The starting design was a 93-residue minibinder set against an SRPBCC domain-containing protein.

Target sequence: MKELFKTDNHLEPILIVDYEINANCNSVYHAWTELEVFKKWFCPTGFSIVQAEMDLKVGGYFRIHMKSPEGEIYPTKGEYILLDKPNRLVYRDSWDDNRENNEPIITEIIFESLGNKTLMKVYSSFATEKQKENVLSLGITDGWKMFFENLNRVFKEQV

Starting binder sequence: GKEREYLIDPDEIVKHLEKVAKERGLDPDDPEDRKILKEEAKKSLREQIKAQPENFVGLDPDDPEEVEKFVDDFMNTPFAERIWNVLKLRLKQ

Computed backbone of the complex, before any changes:
Amino acid sequence: MKELFKTDNHLEPILIVDYEINANCNSVYHAWTELEVFKKWFCPTGFSIVQAEMDLKVGGYFRIHMKSPEGEIYPTKGEYILLDKPNRLVYRDSWDDNRENNEPIITEIIFESLGNKTLMKVYSSFATEKQKENVLSLGITDGWKMFFENLNRVFKEQV
Amino acid sequence: GKEREYLIDPDEIVKHLEKVAKERGLDPDDPEDRKILKEEAKKSLREQIKAQPENFVGLDPDDPEEVEKFVDDFMNTPFAERIWNVLKLRLKQ
């Protein structure tokens, strides 16, 4: 297997966000890998999804294009690098358009069992210090927390 | 549920390991030397936590049990393999 993270002779900054999810690891992994469930939580409150796709295989992609209440489109894309159910998921996180400076963030999710709950650890490996600074200033941490709160809401509301 | 947000500089870890490996003649592919280098990596990460606690939200820098669990967990992630690979590249130079 080729190296999961592209680095010559330096390691770029890494952000880790941990969050407790009120469901077991198999359920949490399923929520990431079943499109109809993924769509319920991987979108900020108030936004709508205008395009959603998932090809769940290494080298496959998910695409979740979100529309703000103001009408702005946020075209997210993830290329699956590793699918290790129910323990670990890794993808290249980028914008699904032809914008400049669209170097992917490597996003790795580790699902640690707490019995009936899961500690979800999200690792973001940035391509450059500038990308890290830009993404932090745009609120990536708040974005993850919002998604995690939505994910917990999905499990609370399941019938 | 405790929310945690950590910003790590792994290049500083590798920089420290490179210095230690060169000074002590350690080989990261030797299992016993790897154990020594792993402890030095944890030391380096402890120093980041102490020096810049604002980068480790939700981690109590004065709770040794919590800090040790964090540094152990980080060094056991798949990311830690990148630390060893980059260290080996730098030692060839």

Every structure and binding outcome described here came from a prediction, and none was measured in the laboratory.

The binder laid its first strand alongside a strand of the target, with R4, Y6 and I8 forming backbone hydrogen bonds to target D18, I16 and I14. Just beyond this pairing, binder P10 and D11 met the target loop around L11. The binder's third and fourth helices covered the neighboring sheet and reached back to the same loop.

The first mutant combined E3F and L7R. Near the binder's amino terminus, E3 had touched target Y19 and formed a salt bridge with K145, while L7, in the paired strand, had rested on target L15 and K132. In a word, the predicted effect was neutral, and the starting design was retained. F3 spread across target V17, Y19, T141, W144, K145 and F148, and R7 touched only target L136. A gain from the aromatic ring may have been offset by placing a positive charge near target K132.

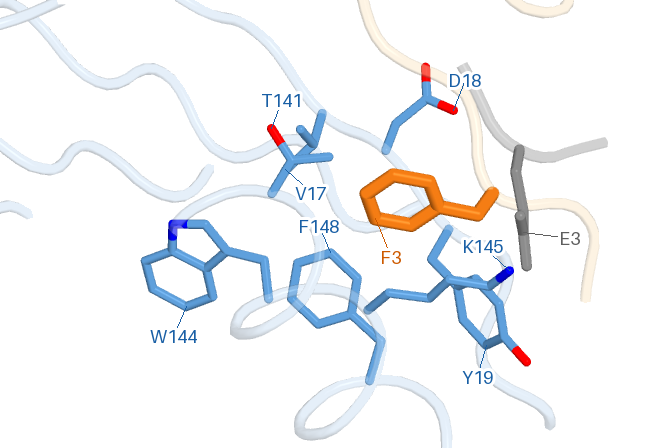
E3F is shown with target V17, Y19, W144, K145 and F148, with the old side chain gray, the new one orange and the target's residues blue. These views use one predicted model apiece and draw its polar contacts as dashes; only those that persist from model to model count as bonds in the text.

P10V altered the binder's first helix, where the proline had nestled against target L11, E12 and I14. In the model, it appeared to leave the binder far worse at binding, and it was discarded. No reliable pose emerged. Valine is similar in size, so the proline's ring shape and its restraint of the backbone were probably what mattered.

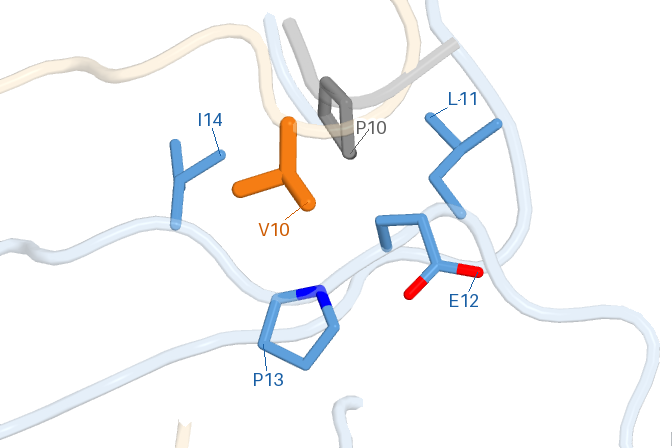
P10V is shown with target L11, E12, P13 and I14.

P78E replaced a proline in the binder's fourth helix that had leaned on target R88. With this substitution, the complex was expected to be more stable, and the mutant became the best design so far. E78 formed a salt bridge with target R88 and a backbone hydrogen bond to target E108, and binder K69 paired with target E112. Unlike proline, glutamate has a backbone NH to donate, so the benefit may have come from the main chain rather than the charge.

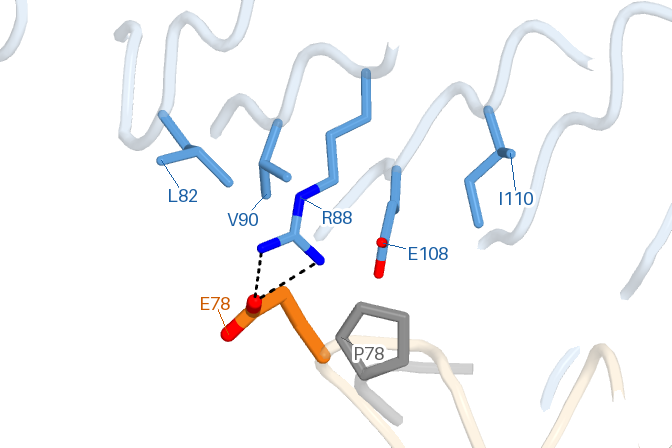
P78E is shown with target R88, V90, E108 and I110.

D11I and R90T were introduced together. Binder D11 had hydrogen-bonded to target H10 and the backbone of L11, and R90, in the fourth helix, to the backbone of target N9. By the model's account, the pair likely diminished binding greatly, and it was dropped. The binder could not be placed with confidence. Isoleucine's side chain cannot form hydrogen bonds and threonine lacks arginine's reach, so either change could have loosened the hold on this loop.

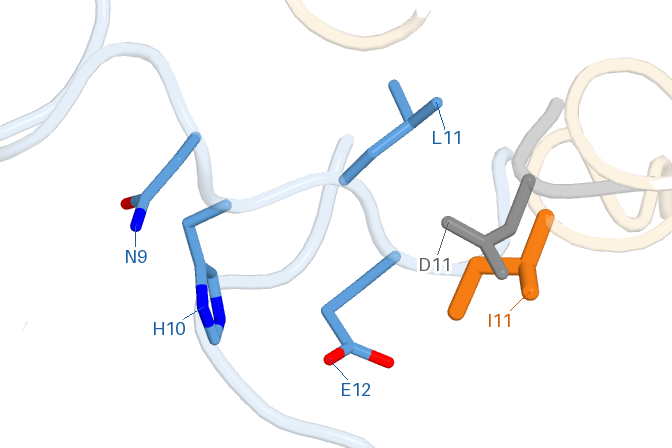
D11I is shown with target N9, H10, L11 and E12.

K69L and F74S both fell in the binder's third helix, where K69 had formed a salt bridge with target E112 and F74 had lain against target I14. Predicted binding worsened sharply, and neither was kept. L69 found no lasting partner, while S74 hydrogen-bonded to target Y123. That bond was presumably poor compensation for losing both a charge pair and a large nonpolar ring.

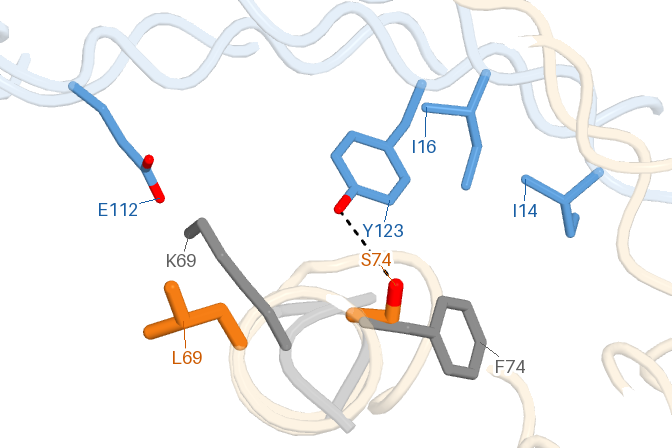
F74S and K69L are shown with target I14, I16, E112 and Y123.

The next mutant paired E5Q with V86G. In the binder's strand, E5 had touched target T141 and formed a salt bridge with K145, and in its fourth helix V86 had rested on target N9 and L11. The prediction, in a word, was worse, and the pair was set aside. Q5 kept T141 but lost the salt bridge, and G86 made no persistent contact. Glycine removes packing surface and tends to destabilize helices, though the lost charge could also have contributed.

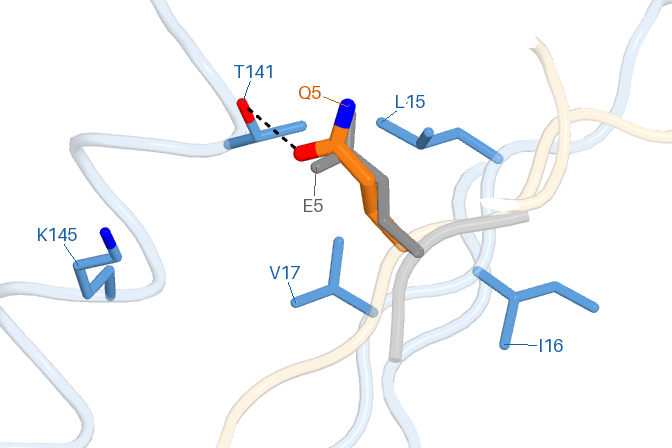
E5Q is shown with target L15, V17, T141 and K145.

D73E and E78R came next. In the third helix, binder D73 had paired with target K121 while lying near the like charge of E112, and E78 had engaged target R88 and E108. In the model, the binder seemed no better or worse at binding, so the best design so far stood. E73 preserved the bridge to K121, whereas R78 touched target L4 and brought its positive charge near R88. The tolerated reversal suggested that the salt bridge at position 78 was dispensable, unless D73E had masked its loss.

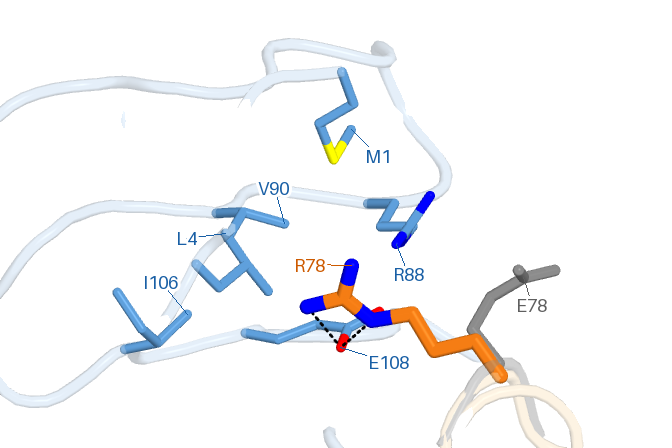
E78R is shown with target L4, R88, V90 and E108, with the old binder laid onto the new pose.

E3F was then combined with L7E. Binder E3 had still contacted target Y19 and K145, and L7 had by now settled on target P13 and L15. With both substitutions, the complex was predicted to be more stable, and this became the best design so far. F3 covered target V17, Y19, W144, K145 and F148, while E7 kept P13 and gained a salt bridge with target K132. The contrast with the E3F and L7R mutant suggested that an acid suited the neighborhood of K132 better than a base. That comparison was imperfect, because P78E had been added in between, and neither substitution was tested alone.

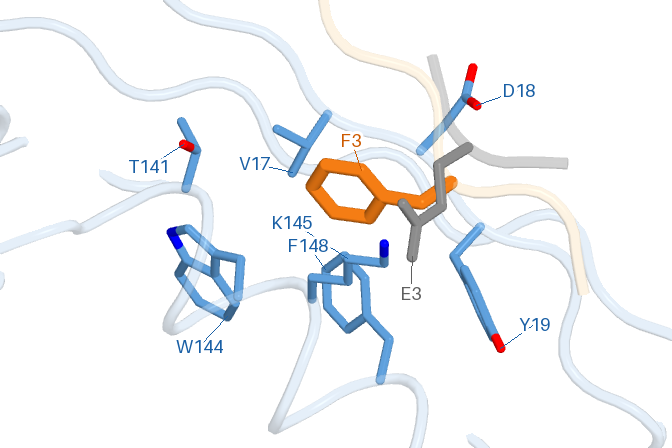
E3F is shown with target V17, Y19, W144, K145 and F148.

F70D and F74W changed two rings on the binder's third helix. F70 had rested on target I16, and F74 on target I14 and Y123. The model indicated that binding was likely much diminished, and the mutant was rejected. W74 kept both partners, but D70 gave up I16 and lay near the negative charge of target D18. Exchanging nonpolar packing for repulsion was the more obvious liability, although the bulk of tryptophan could not be excluded.

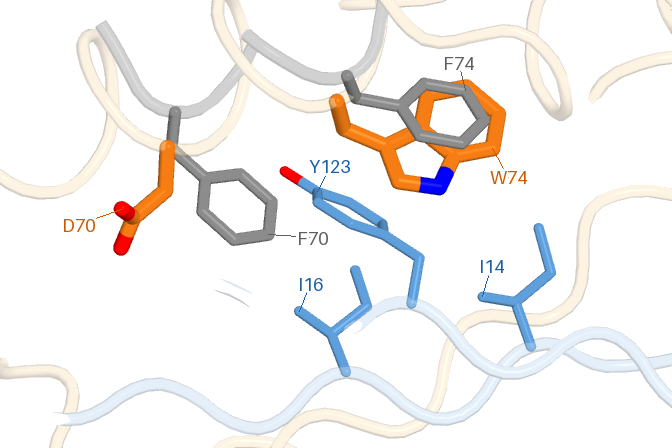
F74W and F70D are shown with target I14, I16 and Y123.

T77S removed one methyl group from the binder loop preceding the fourth helix, where threonine had touched target E108 and Y123. Computed binding worsened, and threonine stayed. S77 held no consistent contact with the target. Since serine retains the hydroxyl, the methyl group probably supplied the packing or helped set the shape of the loop.

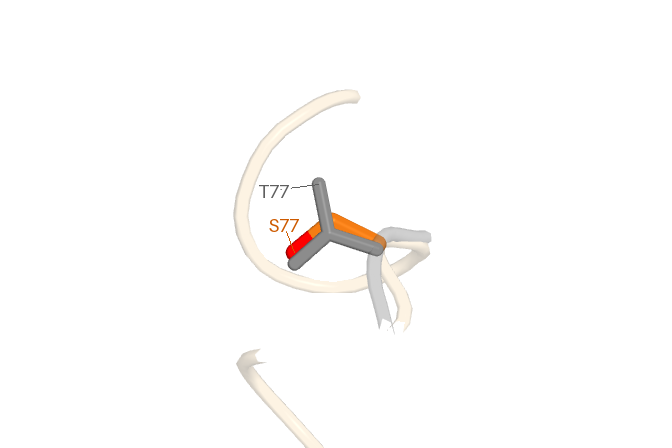
T77S is shown with the old binder laid onto the new pose and no target residue close enough to be drawn.

F3Y and F70Y each added a hydroxyl to a binder ring. F3 had occupied the target patch around Y19 and W144, and F70 had covered target I16. Put briefly, predicted binding was far worse, and both phenylalanines remained. Y3 kept most of its partners but lost W144, and Y70 no longer touched the target steadily. One or both sites may have lacked room or a hydrogen-bonding partner for the hydroxyl.

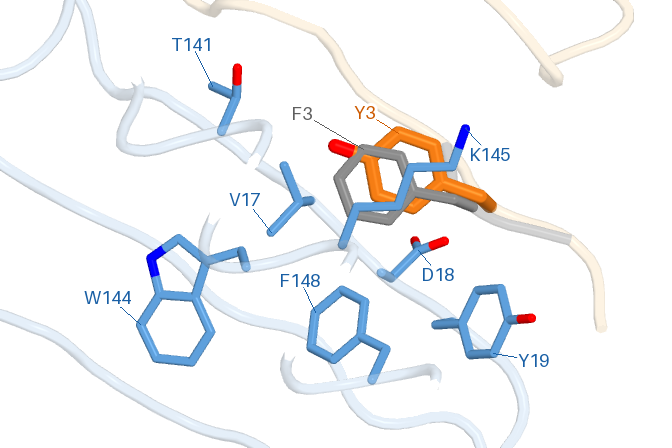
F3Y is shown with target V17, Y19, W144, K145 and F148.

I8M was paired with F79A. Binder I8 had hydrogen-bonded through its backbone to target I14 and touched I16, while F79, in the fourth helix, had contacted target L4, I14, I106, E108, Y123 and S125. In the model, the pair appeared to make the binder far better at binding, and it was carried forward as the best design so far. M8 preserved the strand pairing and packed against I14, and A79 made only a backbone hydrogen bond to target E108. The loss of so much contact did not readily explain the gain. Perhaps the smaller residue let the helix seat more comfortably, or the flexible methionine fitted I14 better.

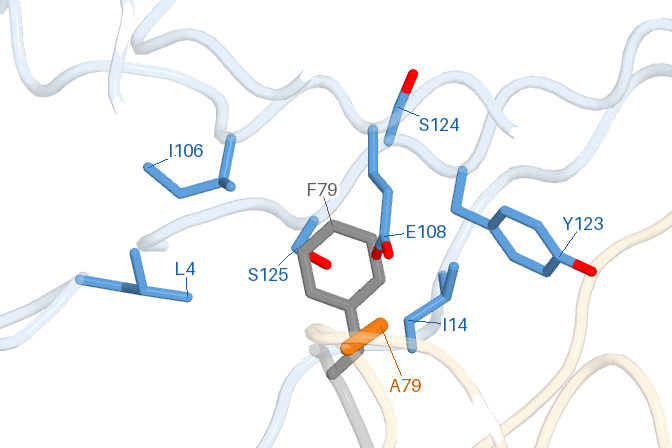
F79A is shown with target L4, I14, I106, E108, Y123 and S125.

E78K reversed the charge of the binder residue that had formed a salt bridge with target R88 and a backbone hydrogen bond to E108. The resulting complex was expected to be about as stable as before, and glutamate was retained. K78 lost the bridge, kept the backbone bond and touched target M1 and L82. Made alone, this substitution strengthened the inference that a negative charge was unnecessary here.

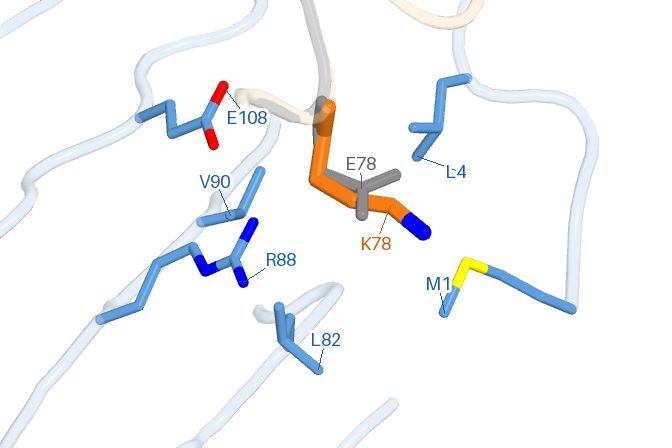
E78K is shown with target M1, L82, R88 and E108.

K69E and A79Y followed. Binder K69 had paired with target E112, and the backbone of A79 had bonded to target E108. According to the model, they likely reduced binding severely, and neither was adopted. E69 had no stable contact. Y79 lost the bond to E108, instead touching target L11 and I14 and hydrogen-bonding to the backbone of E12, while binder P10 lost contact with target E12 and P13. The large ring may have crowded that loop, but the broken charge pair was also a plausible cause.

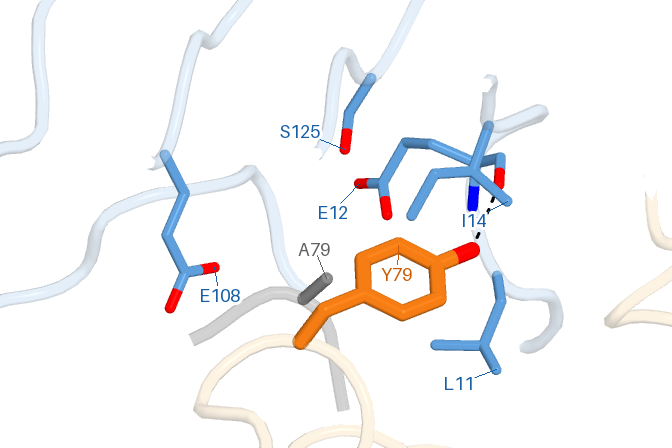
A79Y is shown with target L11, E12, I14 and E108.

E78I put a nonpolar side chain in place of the binder glutamate that had engaged target R88 and E108. Predicted binding held, and the best design so far was unchanged. I78 kept the backbone bond and contacted target L4, F5, V90 and E108. With acidic, basic and nonpolar residues faring alike, the earlier gain at this position most likely came from removing proline.

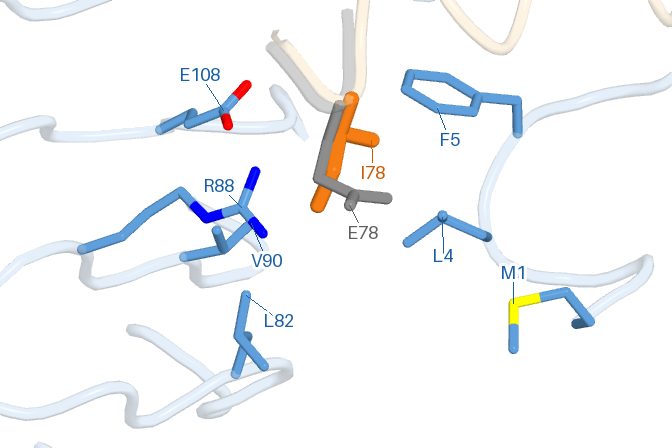
E78I is shown with target L4, F5, V90 and E108.

The best design overall carried E3F, L7E, I8M, P78E and F79A. It had a confidently modelled interface and was predicted to bind far better than the starting design.

Final binder sequence: GKFREYEMDPDEIVKHLEKVAKERGLDPDDPEDRKILKEEAKKSLREQIKAQPENFVGLDPDDPEEVEKFVDDFMNTEAAERIWNVLKLRLKQ

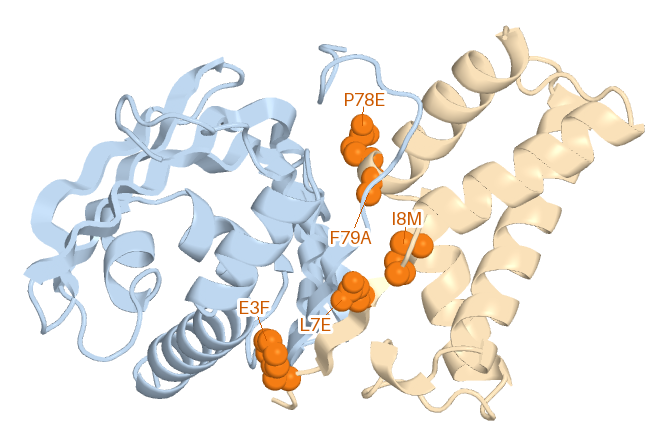
The whole final complex is shown with the target pale blue, the binder pale orange and the side chains that differ from the start as orange spheres.

The predictions favored a binder that paired its strand with target I14, I16 and D18 and supported that pairing with well-fitted side chains. The clearest preferences, from single substitutions, were for proline at binder position 10, threonine at 77 and a residue other than proline at 78, where charge mattered little.

Paired substitutions gave less certain guidance. They favored phenylalanine at binder position 3 against target Y19, W144 and F148, an acid at 7 facing target K132, and methionine at 8 together with alanine at 79. They also supported keeping binder F70 and F74 over target I16 and I14, K69 opposite target E112, E5 in the strand, and D11, V86 and R90 on the target loop from N9 to L11. The changes to avoid, by these predictions, were added hydroxyls or charge at the phenylalanine sites, a bulky ring at 79, and loss of the side chains that held the target loop.